The starting design was a 124-residue nanobody directed at a HAD domain-containing protein from Polynucleobacter. It sat against the target's short helix around a phenylalanine and over a neighbouring loop, using all three CDRs and part of its framework. All structures and outcomes described here were computed, and none was measured.

Target sequence: MASQPSKKLLFLDFDGVLHPTSAHGQGLLSKAPLLEAITDEDCRIILSTSWRFQYSLEELCAKLPEKVSIKVIGMTGAPYIGKHSRYYEIISYVSQLDCKPVQWRALDDAYWEFPVGCPELIRCNPNTGITEREISLLNGWLGTSSQVPAL

Starting nanobody: QVKLEESGGGLVQAGGSLRLSCAASERLSDESIMAWFRQAPGAEREFVAVIGWRTGNAYYADSVKGRFTISRDNAKVTVYLQMNNLKREDTAVYFCAVLLISSRYGPYDDFDYWGQGTQVTVSS

Structure prediction before any mutation:
Amino acid sequence: MASQPSKKLLFLDFDGVLHPTSAHGQGLLSKAPLLEAITDEDCRIILSTSWRFQYSLEELCAKLPEKVSIKVIGMTGAPYIGKHSRYYEIISYVSQLDCKPVQWRALDDAYWEFPVGCPELIRCNPNTGITEREISLLNGWLGTSSQVPAL
Amino acid sequence: QVKLEESGGGLVQAGGSLRLSCAASERLSDESIMAWFRQAPGAEREFVAVIGWRTGNAYYADSVKGRFTISRDNAKVTVYLQMNNLKREDTAVYFCAVLLISSRYGPYDDFDYWGQGTQVTVSS
């Protein structure tokens, strides 16, 4: 039985994910270096942050560590007006891709913007942002063992 | 309180062009977005286009991509909608809206302030 490998996409929010929601100034994006531990060379990142309304893709990539930004291939588009808005923005992006099937996960703290029990959502704790826990979940899904880099 | 005043609506032949304007009564911050929506008789209001105030990043509904262009003039606190190659299905009341903070905390289904709308009618 032959099957095509699925493209794997990570939809990445910023607030409550790459920093706690309480963060200010230089604390913003403080957790972004943890994403360097994603070792799957085929994984690509789509920015699903409301920062896309205020910054260009180039500016957003410049705010991320180089090892993370090289995986970024785009950002979600128009805001979805309605219930579960983040989820439908993601689905809209996925529906326009030429390469299918697609597997995806979202790192997001705004669980109310996803259907209840959405299996693709890796719900982040907005009080901390991502930790090694979320990185391990991502790498498990990507099919590679993950090890948090020694700090 | 932000007041939004649309202008530029009117009657136009199919295939023609029209430019809408929406002036805001107060300065907007870099965190703001402005959008155009439309509502045809008997239909729900639908999204048309949105622009980020800082960068001018623009996003469009599929039905208008390639025909409509949203832009803004920060100094005049005004957003524009250039509508080209108009079709009968573009007939609607067009509303300008602003979301003062494109917040990760708020629902996308409500903008903070809305204009009264301007009628666009596309004749055959």

Residues are numbered sequentially along each chain, not by an antibody scheme. Target F53 was surrounded by the nanobody's I33, Y59 and Y108, while the target loop from G77 to I81 lay against nanobody F37, F47, V50 and Y59. In CDR2, R54 and N57 supplied polar contacts, and from CDR3, S102 hydrogen-bonded to target S50 and Q54. Each round of replacements was compared with the parent, the best design up to that point.

The first round, V50W in CDR2, was predicted to destabilize the complex. The valine had rested on target P79, and with tryptophan no reliable pose emerged. The indole was probably too bulky for a space that suited a small branched side chain.

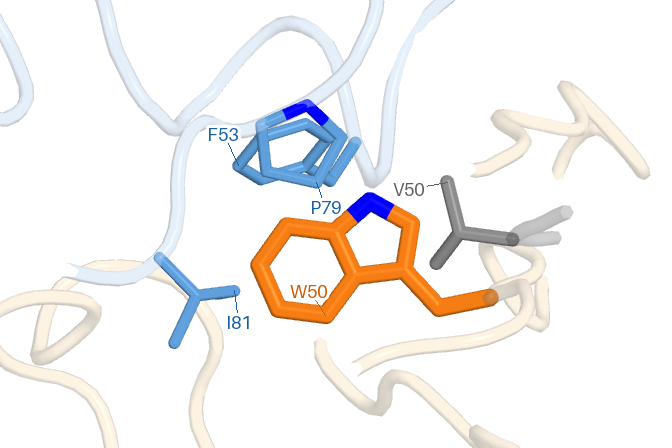
V50W near target F53, P79 and I81, with the old side chain in gray, the new one in orange and target residues in blue. Here and below, any dashes link polar atoms that lie close in one sampled model; some don't hold up in repeat predictions, and the text doesn't count them.

E31D in CDR1 was predicted to be tolerated, with no real gain. The glutamate had lain against target Q54, and the shorter aspartate made a backbone hydrogen bond with that residue. In CDR3, Y105 traded target T21 for P79 and E89, and P107 reached target W112, but these shifts brought no net benefit and E31 was kept.

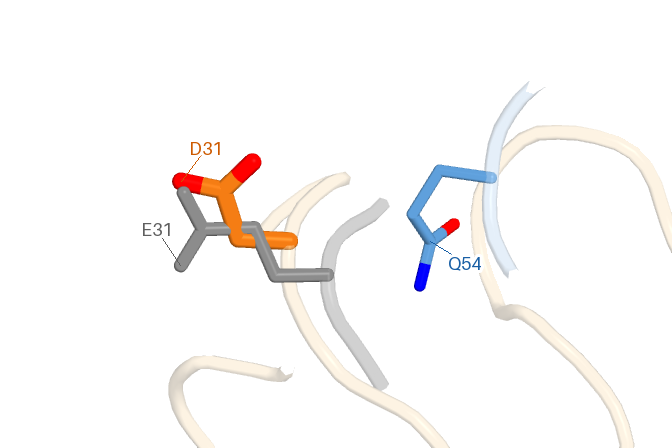
E31D beside target Q54.

With G52S in CDR2, the nanobody was predicted to bind worse. The glycine had only grazed target F53, and the serine variant could not be placed with confidence. Even a small side chain may have crowded this spot, or the loop may have needed glycine's backbone freedom.

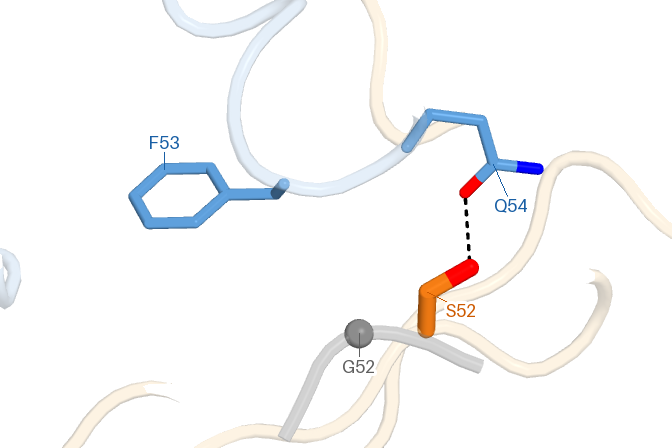
G52S with target F53 and Q54.

S102N in CDR3 was predicted to impair binding. Serine had made a backbone hydrogen bond with target S50 and another hydrogen bond with Q54, whereas asparagine yielded no dependable pose. An amide can also form such bonds, so its greater size was a plausible difficulty.

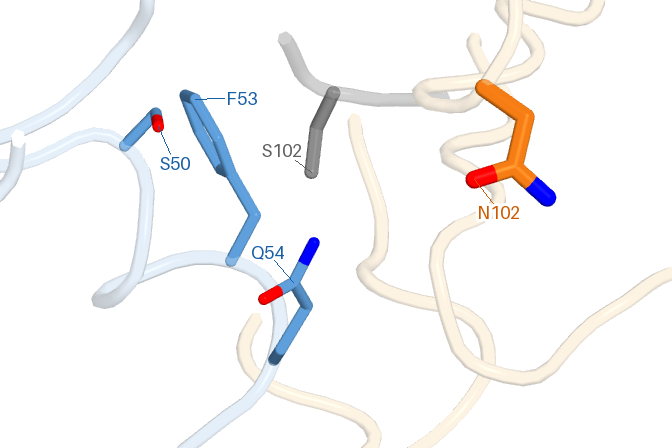
S102N, with the variant laid onto the earlier design's pose, near target S50, F53 and Q54.

The pair Y59S/S102N was predicted to be damaging. Y59 had hydrogen-bonded to the backbone of target R52 and covered F53, G77 and A78, a surface that serine is too small to span. The pose again became uncertain, but S102N had done that alone, so the cost of losing the ring could not be separated out.

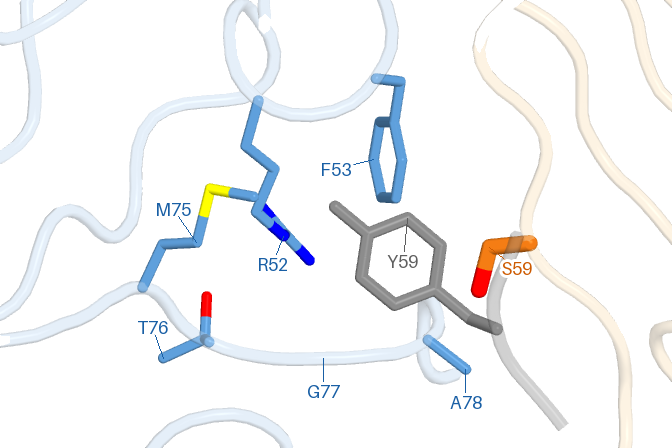
Y59S among target R52, F53, M75, T76, G77 and A78.

P107V in CDR3 was predicted to stabilize the complex, and this variant became the parent. The proline had no persistent contact with the target, and valine only brushed W112 and E113, while the nanobody's Y105 left target T21. Such light contacts hardly explained the gain. Removing proline's backbone constraint may have let the loop settle more favorably.

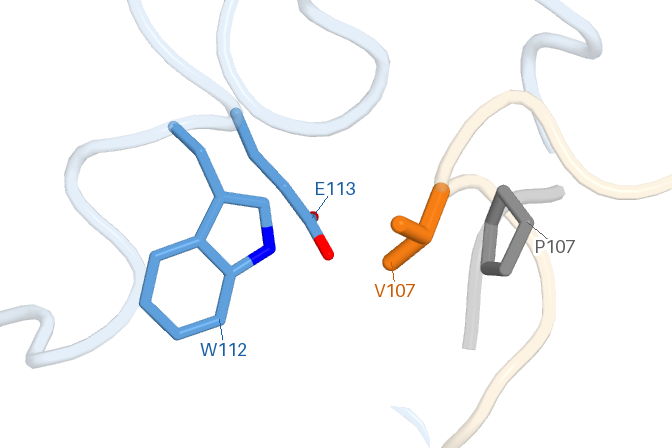
P107V near target W112 and E113.

R104H, also in CDR3, was predicted to leave binding about the same. Neither arginine nor histidine engaged the target consistently, which suggested that the positive charge contributed little in this pose. The parent was retained.

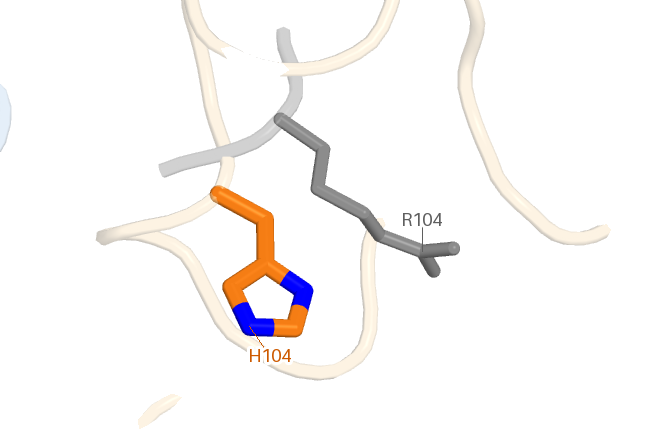
R104H, with no target residue close enough to be drawn.

Further along CDR3, F111M was predicted to destabilize the complex. Neither residue held a lasting contact with the target, so the interface offered no explanation. The aromatic ring may have supported the loop from within the nanobody.

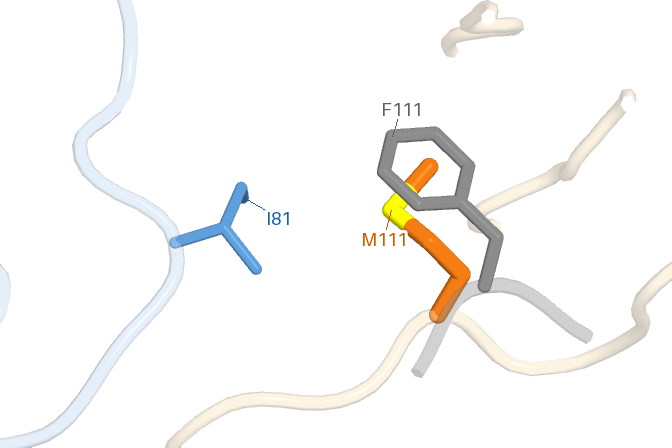
F111M and target I81.

G52L was predicted to be severely damaging. Where glycine had just skimmed target F53, leucine left the nanobody without a credible pose. The penalty exceeded that seen earlier for serine, consistent with a site that had no room for a side chain.

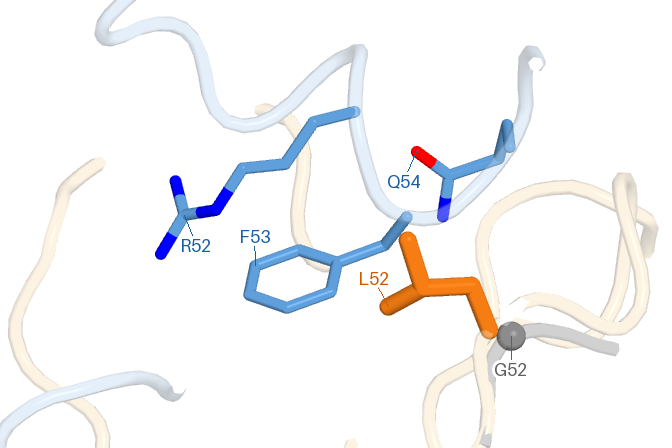
G52L, with the variant laid onto the earlier design's pose, near target R52, F53 and Q54.

The S102K variant was predicted to bind worse than the parent. The serine's hydrogen bond to target Q54 disappeared, and lysine found no stable partner. Like asparagine, it may have been too long and polar to fit here.

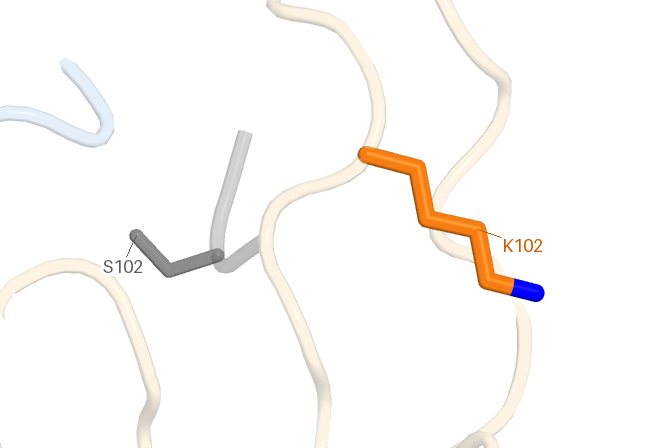
S102K, with the old binder laid onto the new pose and no target residue close enough to be drawn.

R54T in CDR2 was predicted to impair binding greatly. The arginine had formed a salt bridge with target E59, hydrogen-bonded to the backbone of Q54 and leaned on Q54 and Y55. Threonine has neither the reach nor the charge for that combination, and no convincing pose remained. This pointed to R54 as an anchor.

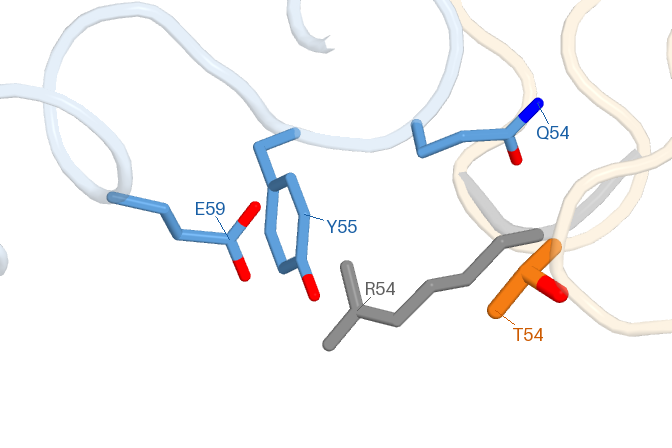
R54T with target Q54, Y55 and E59.

Together, E31N/V107P were predicted to destabilize the complex. Asparagine preserved the backbone hydrogen bond that E31 made with target Q54 in this parent. The restored proline gave up valine's slight contact with target W112 and E113 and merely grazed G82. Undoing the earlier gain at 107 was the likelier cause, although E31N was not tested alone.

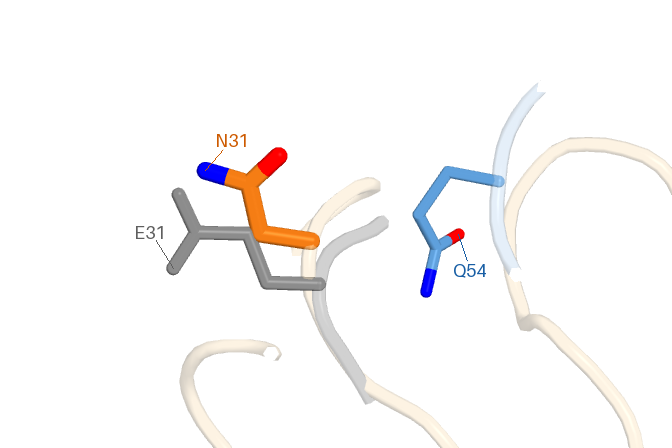
E31N beside target Q54.

I33V in CDR1 was predicted to be tolerated, without improving on the parent. Valine still lay against target F53 despite being one carbon shorter, though the backbone hydrogen bond between nanobody E31 and target Q54 was lost. Either branched hydrophobic residue seemed adequate, and isoleucine stayed.

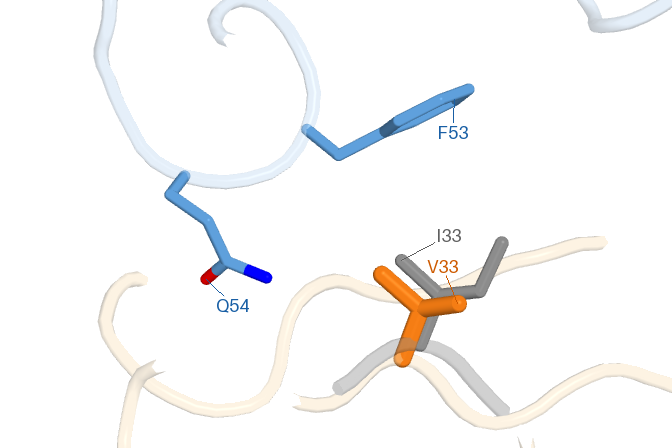
I33V with target F53 and Q54.

For E31Q, predicted binding was essentially unchanged. Glutamine lost the backbone hydrogen bond with target Q54 and kept only a glancing contact, while nanobody S102 regained its backbone hydrogen bond with target S50. The charge at 31 thus appeared dispensable, and the replacement was not carried forward.

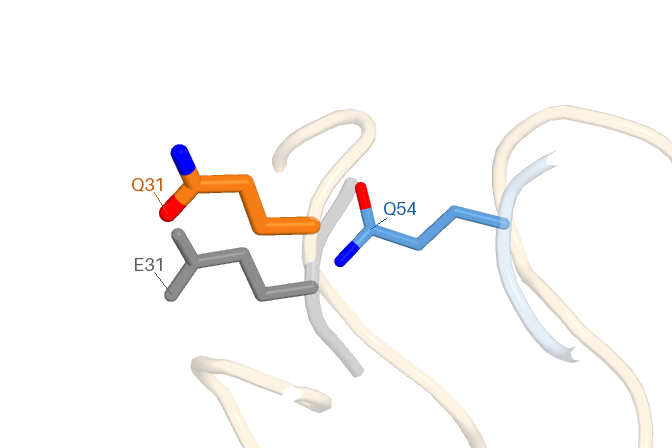
E31Q beside target Q54.

Y59F in CDR2 was predicted to improve binding and gave a new parent. Removing the hydroxyl eliminated the hydrogen bond to the backbone of target R52, but the ring stayed against R52, F53, G77 and A78. Nearby, nanobody T55 lost contact with target Q54. The ring was apparently what mattered: a partly buried hydroxyl must shed water, and its hydrogen bond may not have repaid that cost.

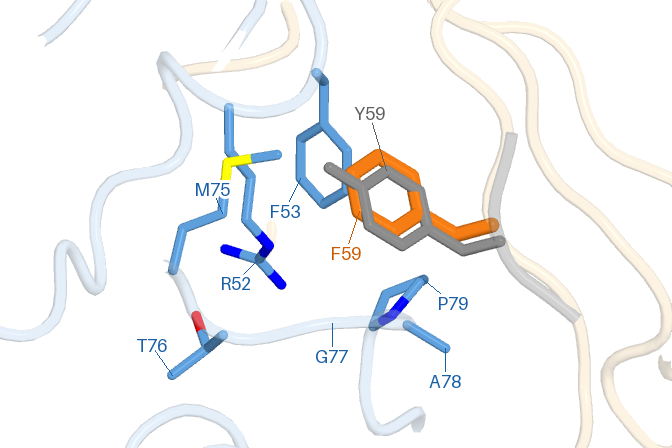
Y59F among target R52, F53, M75, T76, G77, A78 and P79.

The combination S102V/R104H was predicted to be highly advantageous, and both replacements were kept. The pose shifted. Position 102 exchanged its hydrogen bond to target Q54 for nonpolar contact with F53. Histidine, unlike the unengaged arginine, settled against target D15 and T21 and made a backbone hydrogen bond with S50. Further backbone hydrogen bonds joined nanobody D30 to target Q54, S103 to target S50, and Y105 to target R86, while Y105 released target F53, P79 and E89.

R104H alone had been neutral in an earlier parent, so compact valine may have seated the loop on F53 and brought the histidine within reach. Since S102V was never tried alone, the gain could be credited only to the pair.

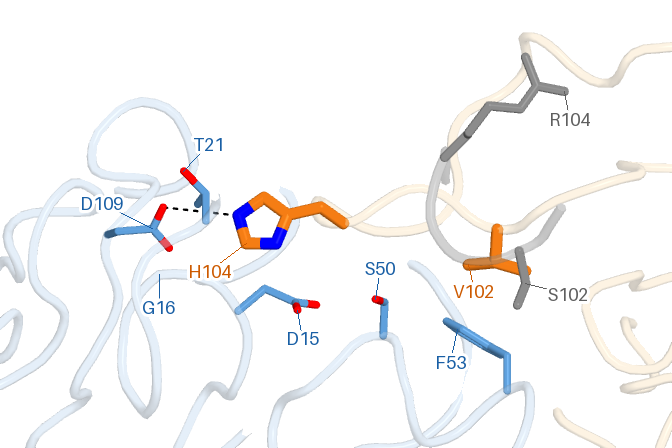
S102V/R104H, with the old binder laid onto the new pose, near target D15, G16, T21, S50, F53 and D109.

The best design overall carried Y59F/S102V/R104H/P107V. It was predicted to bind far better than the starting nanobody, and its interface was modelled with confidence.

Final nanobody: QVKLEESGGGLVQAGGSLRLSCAASERLSDESIMAWFRQAPGAEREFVAVIGWRTGNAFYADSVKGRFTISRDNAKVTVYLQMNNLKREDTAVYFCAVLLIVSHYGVYDDFDYWGQGTQVTVSS

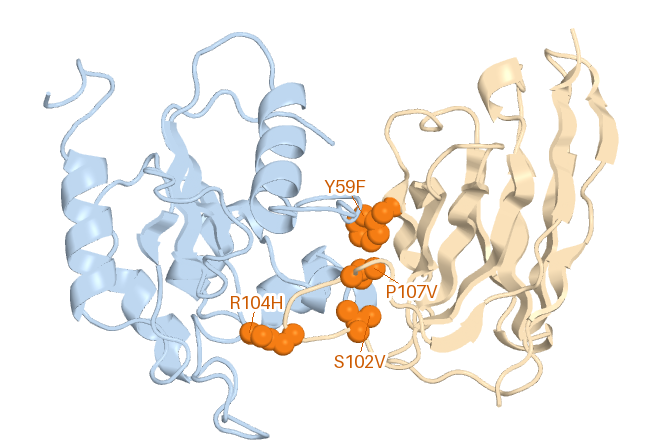
The whole final complex, with the target in pale blue, the nanobody in pale orange and side chains that differ from the start as orange spheres.

Against this target, the predictions favored nonpolar cover for F53 and the A78–I81 loop. On the nanobody, this meant phenylalanine at 59 and compact valines at 50, 102 and 107, with framework F47 also lying on the loop. Polar contacts surrounded that core: nanobody R54 paired with target E59, N57 bonded to the target backbone at R52 and Y55, and H104, in company with V102, reached target D15, T21 and S50. The nanobody's positions 31 and 33 accepted conservative changes. The predictions argued against replacing its G52, enlarging V50 to tryptophan, losing the long cationic side chain at 54, placing asparagine or lysine at 102, restoring proline at 107, or exchanging the ring of F111 for methionine.